# Fitting an antibody to a PII-like signaling protein from Nitrosomonas

The surface covered by this antibody Fv is mostly helical. One helix displays acidic side chains beside a small hydrophobic patch and leads into a basic loop, while a second helical stretch offers a proline and lysines. The target is a PII-like signaling protein from Nitrosomonas, possibly a single domain of it.

Target sequence: MKRIDIVVGADKIDELVDILLENKIRGYSIIRRISGLGARGHRTPEDVLNEEENVLVFLVCENDTAKALVESLQPKLKGFGGVCIVSDCLWVEGAAVSY

Starting antibody: VH: EVQLQESGPSLVKPSQTLSLTCSVTGDPDVGLALSWIRKFPGNKLEYMGYISYLGNTKYHPSLKSRISITRDTSKNQHYLQLSSVTTEDTATYYCANRSLEYWGEGTLVTVSA VL: DIVLTQSPATLSVTPGDSVSLSCRASQSVLSLLHWYQQKSHESPRLLIKYANKLESGIPSRFSGSGSGTDFTLSINSVETEDFGMYFCQQDYKSPYTFGGGTKLEIK

Computed backbone of the complex, before any changes:
């Protein structure tokens, strides 16, 4: 199993979700309103809109699906200015968290 | 194996609203995010806009005051409306998925008095 | 808007010739440049994604190269089925735009 963590600007959520869907990803989580410093610079209080806030999207999938997703995602991240981290993980069955 | 098919009137009078439907089959979930593209006489292609999986729209700035892209997920249909048309809107209209890999057959719409 | 300028506008060749089609962007689009073929009375067909990635089912005689502002579609040994229009398209920055096209025709 792979865990995939993706950090992009909030204005890119729609395009990112479209990429996930076209790669057959049906389960993901979005954490909104995260802060940080990245290639697009520091977000400041003078920003009028939340368009420059970052979001974290994370998911777990099988290794072959993760490979296909990364191949589709990598070119877009160059344009987005986002980050994608792939980690090995074990799916531990417990409370029904994802499907 | 997404399949897309445009439908609607082939002739529209100036000042009227052009209305087209895109029907999606094969994999409706992949088709929830669609783009509309038109090809003018003379082979010029214009990306008109899209609706995302989450239902948000983004439109070409030159069309923003006249265009509406919507969908009905229960019918697996997407709709394009372009108001106040002129002869300059005569084109073949296509729907396509967001990555522009799957295209409909296209439908010619002529705007003529 | 990012303008994509394709050249030549028309390219007349004999089957078996090898050709290159140019697409130049008015500003960098990184590698977010895609190539389409459109034959008469058909919908556009995706050939190449991300400047150089050949789509499944597209003959290996097609290839793409370039990054930034200058891109090339190459066809090694043109076949009769290859005649038609070729368009480049960028999805780096909205509004997404297409080039004006190159017509590949029989000499």

Numbering runs sequentially along each chain, without a standard antibody scheme. All structures and binding effects here are a model's predictions, presumably reasonable but never measured.

At the outset, the heavy chain covers target Asp14, Val17, Asp18, Leu21, Glu22, Lys24 and Arg26, while the light chain mainly covers target Pro75 through Gly79. Each variant is compared with the parent sequence, meaning the best design so far.

## Heavy-chain N97G, R98Y and S99T

These CDR-H3 mutations greatly reduce predicted binding. In the parent, heavy-chain Arg98 forms a salt bridge with target Asp18, Ser99 hydrogen-bonds to target Glu22, and Asn97 grazes that glutamate. The variant cannot be placed reliably on the target. Removing a positive charge from an acidic site may contribute, and the parent is kept.

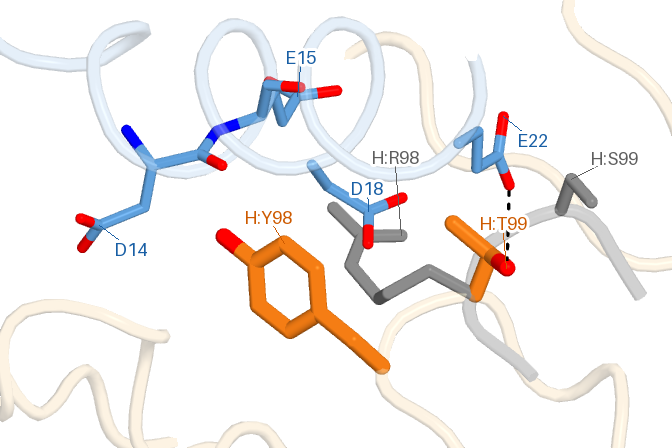
Heavy-chain R98Y and S99T near target Asp18 and Glu22, with old side chains gray, new ones orange and target residues blue. In every panel, a dashed line is a polar contact in that particular model; the text counts only contacts that most of the models share.

## Heavy-chain S99H

S99H alone makes a far poorer predicted binder and is discarded. The position of the antibody again becomes uncertain, so the new contacts are unknown. Histidine probably cannot reproduce the short hydrogen bond from serine to target Glu22.

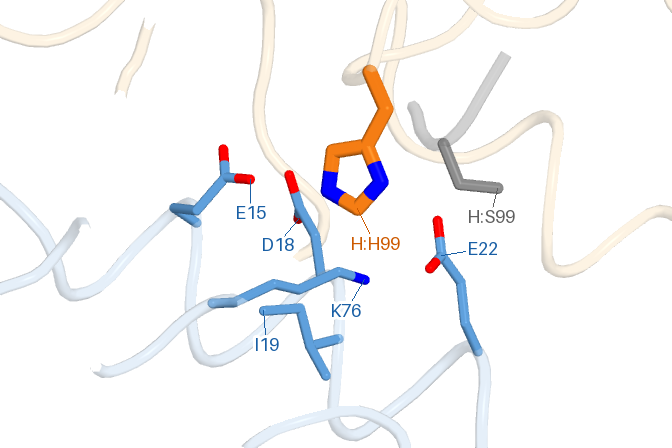
Heavy-chain S99H near target Asp18, Ile19 and Glu22.

## Heavy-chain N56Y with light-chain L32Y and Y50L

Predicted binding falls sharply for this variant, so the parent stands. Heavy-chain Asn56 originally hydrogen-bonds to target Asp14, while light-chain Leu32 and Tyr50 rest against target Pro75. With both chains altered and no dependable arrangement of the complex, the cause cannot be narrowed down.

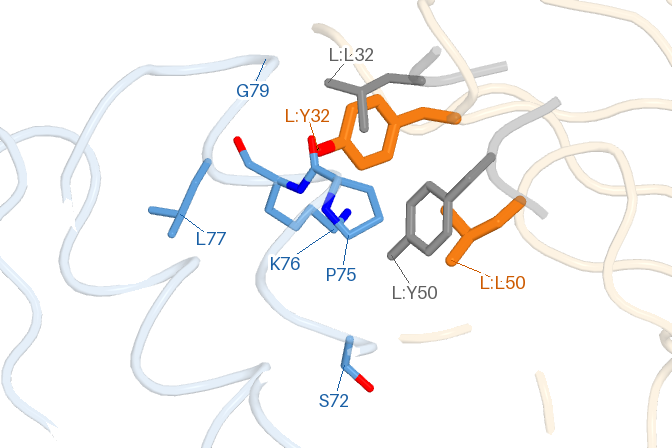
Light-chain L32Y and Y50L near target Pro75 and Lys76.

## Heavy-chain D29F

With D29F, predicted binding is improved. The aspartate in CDR-H1 forms a salt bridge with target Arg26; phenylalanine gives that up but still lies against the arginine and also reaches target Tyr99. An aromatic ring can cover arginine's flat guanidinium group and hydrocarbon stem, which may be worth more than an exposed ion pair. Although light-chain Tyr96 loses its hydrogen bond to target Glu15, this variant becomes the parent.

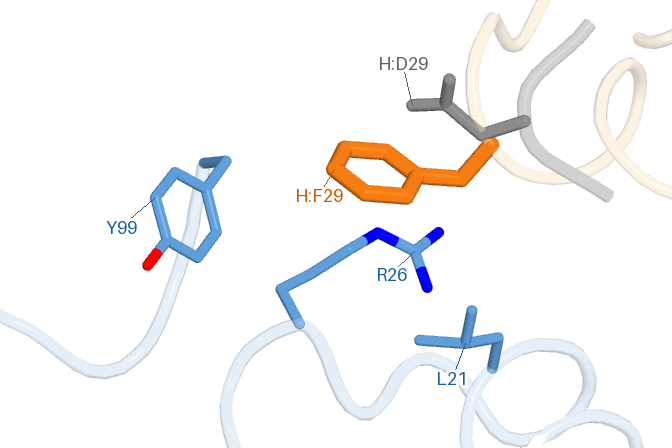
Heavy-chain D29F with target Leu21, Arg26 and Tyr99.

## Heavy-chain L32A with light-chain V29I and L30D

This combination is a better predicted binder, and all three mutations are carried forward. Light-chain Leu30 merely leans on target Lys78, whereas Asp30 forms a salt bridge with it. Charge pairing is the likeliest explanation, though the other two positions, which make no lasting target contact, could affect loop shape.

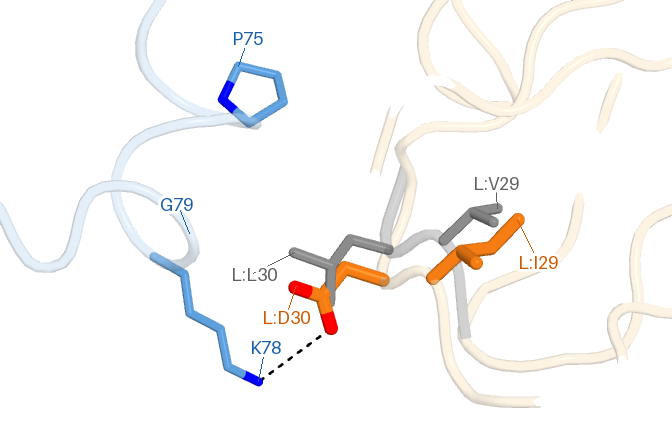
Light-chain L30D and V29I near target Pro75, Lys78 and Gly79.

## Heavy-chain V30I

V30I leaves predicted binding essentially unchanged. Valine and isoleucine both only brush target Leu21, Glu22 and Arg26, so the extra carbon appears to find nothing to fill. Valine stays.

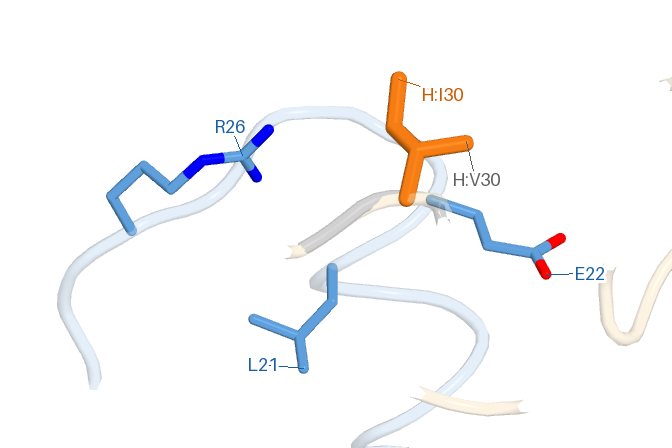
Heavy-chain V30I beside target Leu21, Glu22 and Arg26.

## Light-chain N52S, K53I and P95I

Together these mutations improve predicted binding and give the next parent. Light-chain Lys53 has no stable contact, but Ile53 settles against target Glu71, and light-chain Lys49 gains a salt bridge to the same residue. Isoleucine may cover the glutamate's stem while lysine meets its charge. Positions 52 and 95 stay off the interface, though indirect effects remain possible.

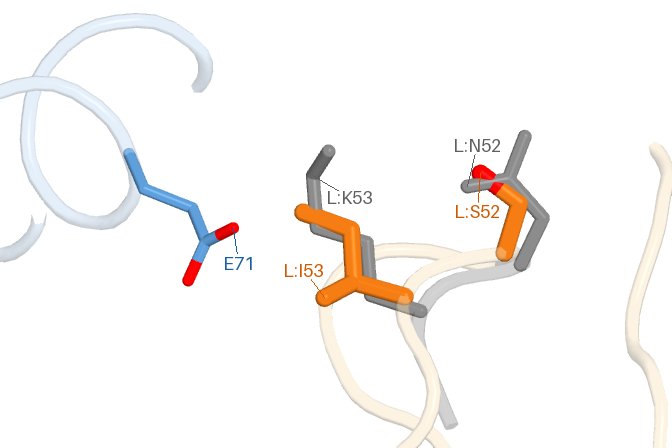
Light-chain K53I and N52S near target Glu71.

## Heavy-chain S99Y

The S99Y variant is a poorer predicted binder. Tyrosine spreads across target Asp18, Ile19 and Glu22, but the hydrogen bonds from heavy-chain position 99 to Glu22 vanish, as does the backbone bond from neighboring Arg98. Heavy-chain Tyr53 picks up a hydrogen bond to Glu22 while leaving target Val17. The added packing apparently cannot replace the original polar fit, so serine is retained.

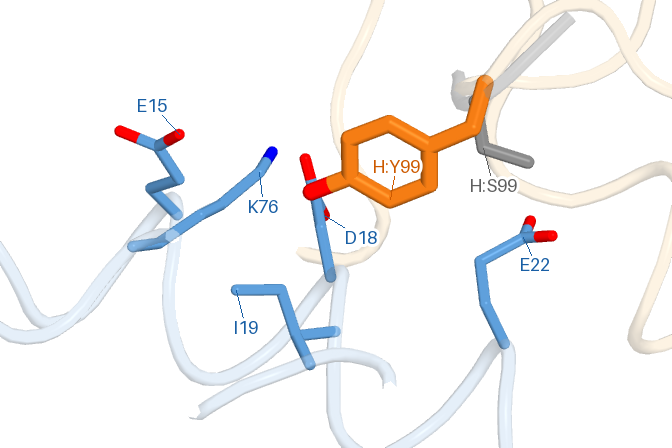
Heavy-chain S99Y with target Asp18, Ile19 and Glu22.

## Heavy-chain N56R and R98N with light-chain Y50L

Predicted binding is reduced, and these mutations are dropped. Heavy-chain Arg56 turns a hydrogen bond with target Asp14 into a salt bridge, but Asn98 gives up the bridge to target Asp18. Light-chain Leu50 keeps target Pro75 yet lacks the hydroxyl that tyrosine offers to the backbone of target Ser72. The light-chain bridges to target Glu71 and Lys78 also disappear, so the losses plausibly outweigh the gain.

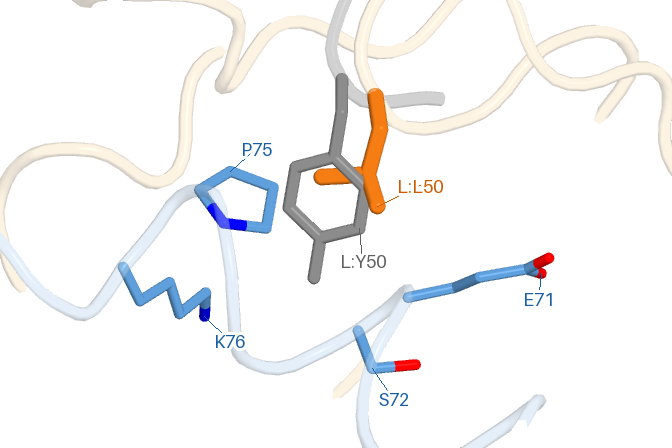
Light-chain Y50L near target Ser72 and Pro75.

## Heavy-chain F29D and V30I with light-chain I53Q

The result is a much poorer predicted binder, which is set aside. Heavy-chain Asp29 regains its salt bridge with target Arg26, but heavy-chain Asp27 loses its own. Light-chain Gln53 only skims target Glu71, whose bridge to light-chain Lys49 breaks. Since V30I made little difference earlier, the two polar replacements are the stronger suspects.

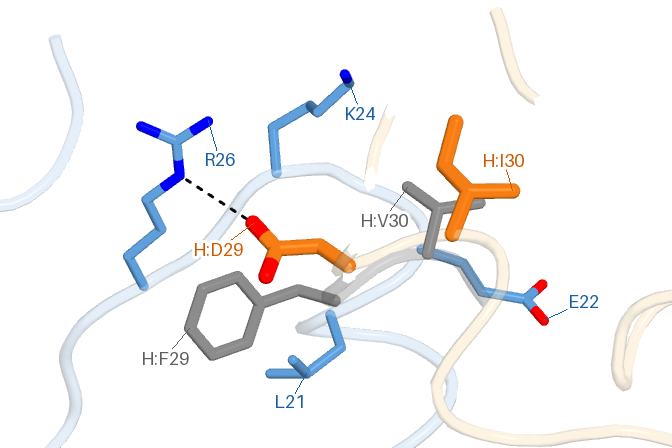
Heavy-chain F29D and V30I near target Leu21, Glu22 and Arg26.

## Heavy-chain A33H

A33H reduces predicted binding, leaving the parent in place. Alanine sits against target Asp18, and histidine extends that contact to Glu22. Meanwhile light-chain Lys49 and Ile53 both release target Glu71, suggesting that bulk here disturbs the seating of the whole antibody.

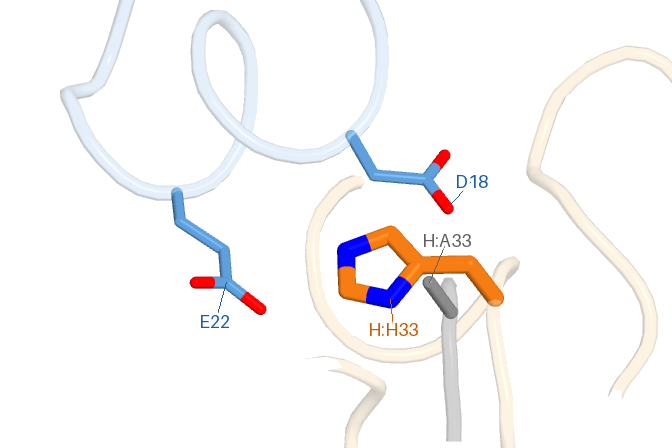
Heavy-chain A33H against target Asp18 and Glu22.

## Heavy-chain L54E with light-chain L32F and Y50F

A large drop in predicted binding follows, and none of these is adopted. Heavy-chain Glu54 abandons leucine's contact with target Val17, a hydrophobic partner ill suited to a carboxylate. Light-chain Phe32 moves from target Pro75 to Lys76 and Gly79, and Phe50 cannot hydrogen-bond to target Ser72. The salt bridges to target Glu71 and Lys78 go too, so several causes are plausible.

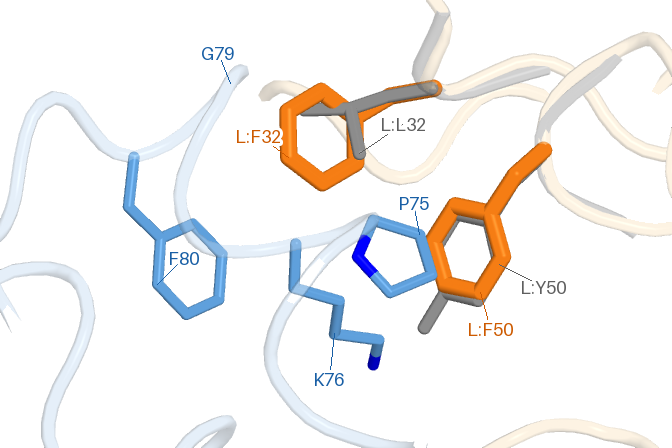
Light-chain Y50F and L32F near target Pro75, Lys76 and Gly79, with the old binder superimposed on the new pose.

## Heavy-chain Y53D, N97K and S99G

Here predicted binding is greatly reduced, and the parent is kept. Replacing heavy-chain Tyr53 removes the ring covering target Val17 and Leu21 and puts a negative charge near target Asp18, where repulsion is likely. Neither Lys97 nor Gly99 preserves its predecessor's hydrogen bonding to target Glu22. The antibody shifts, and heavy-chain Asp27 and Phe29 lose hold of target Arg26.

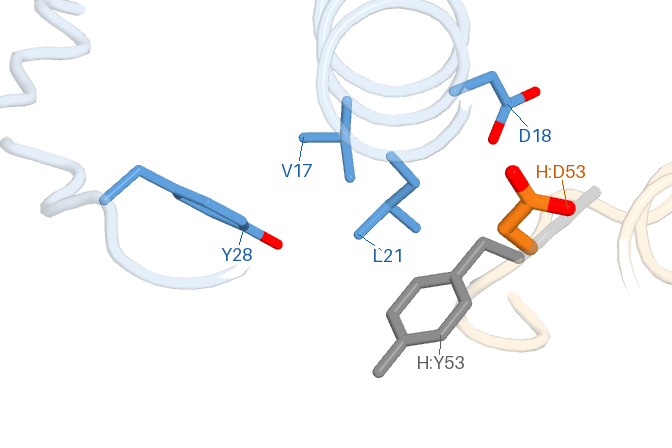
Heavy-chain Y53D near target Val17, Asp18 and Leu21.

## Heavy-chain G31A and A33G

This pair yields a better predicted binder and becomes the parent. Heavy-chain position 31 stays clear of the target, and Gly33 has only a glancing contact with target Asp18, where alanine pressed against it. Heavy-chain Arg98 now bridges to target Asp14 as well as Asp18, though Asn97 loses its hydrogen bond to target Glu22. Removing the methyl may give the arginine room, but Ala31 could also help by stiffening the loop.

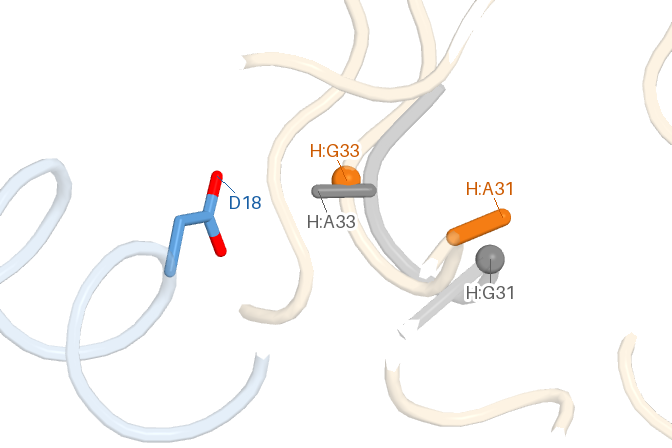
Heavy-chain A33G and G31A near target Asp18.

## Heavy-chain F29Y and R98G with light-chain D30Y

Predicted binding is reduced, so the parent carries on. Heavy-chain Tyr29 covers target Leu21 and Arg26 much as phenylalanine does. Heavy-chain Gly98 keeps the backbone hydrogen bond to target Glu22 but cannot pair with Asp14 or Asp18, and light-chain Tyr30 trades the bridge to target Lys78 for contact with Gly79. The lost charges are the probable cost.

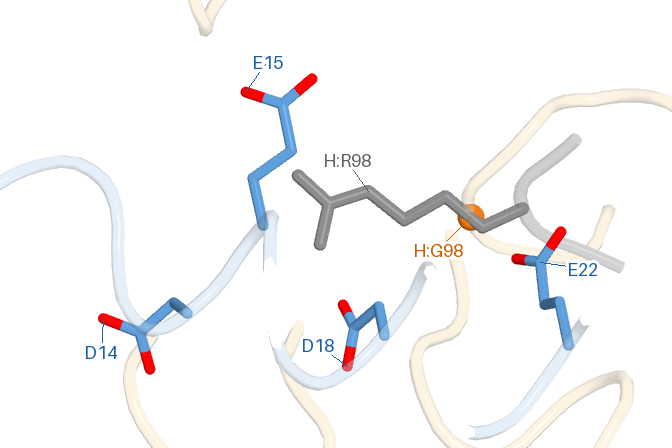
Heavy-chain R98G near target Asp14, Asp18 and Glu22.

## Heavy-chain F29V and G33F with light-chain L32Y

This variant is a far poorer predicted binder and is not retained. Heavy-chain Val29 still touches target Leu21 and Arg26, and light-chain Tyr32 adds target Lys76 to its Pro75 contact. Heavy-chain Phe33 reaches across target Asp18, Leu21 and Glu22, while Arg98 loses its bridge to Asp14. Crowding at position 33 would agree with A33H, although the other mutations may share the cost.

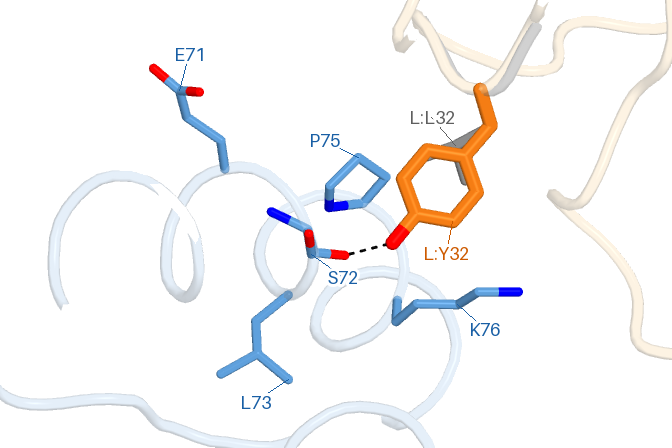
Light-chain L32Y near target Pro75 and Lys76, with the old binder superimposed on the new pose.

## What the predictions favor on this surface

The best design overall carries heavy-chain D29F, G31A, L32A and A33G with light-chain V29I, L30D, N52S, K53I and P95I. It is a far better predicted binder than the starting antibody, with a confidently modelled interface.

Final antibody: VH: EVQLQESGPSLVKPSQTLSLTCSVTGDPFVAAGLSWIRKFPGNKLEYMGYISYLGNTKYHPSLKSRISITRDTSKNQHYLQLSSVTTEDTATYYCANRSLEYWGEGTLVTVSA VL: DIVLTQSPATLSVTPGDSVSLSCRASQSIDSLLHWYQQKSHESPRLLIKYASILESGIPSRFSGSGSGTDFTLSINSVETEDFGMYFCQQDYKSIYTFGGGTKLEIK

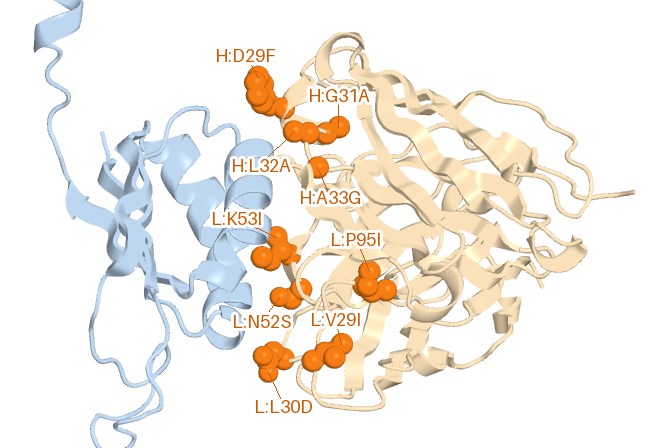
The final complex, with the target pale blue, the binder pale orange and side chains that differ from the start as orange spheres.

Along the acidic helix, the predictions favor heavy-chain Arg98 between target Asp14 and Asp18, and small polar side chains as hydrogen-bond partners: heavy-chain Ser52 and Asn56 for Asp14, and Ser99 for Glu22. Target Val17, Leu21 and Arg26 suit the aromatic and hydrophobic cover of heavy-chain Tyr53, Leu54 and Phe29.

On the light-chain side, they favor Asp30 and Asp91 opposite target Lys78 and Lys76, Leu32 and Tyr50 over target Pro75 with the tyrosine hydroxyl reaching Ser72, and Ile53 against target Glu71.

They argue against bulk at heavy-chain position 33 and against replacing heavy-chain Ser99. On evidence from combined mutations only, they also disfavor losing heavy-chain Arg98, placing acids at heavy-chain positions 53 and 54, and putting aromatic rings at light-chain position 32.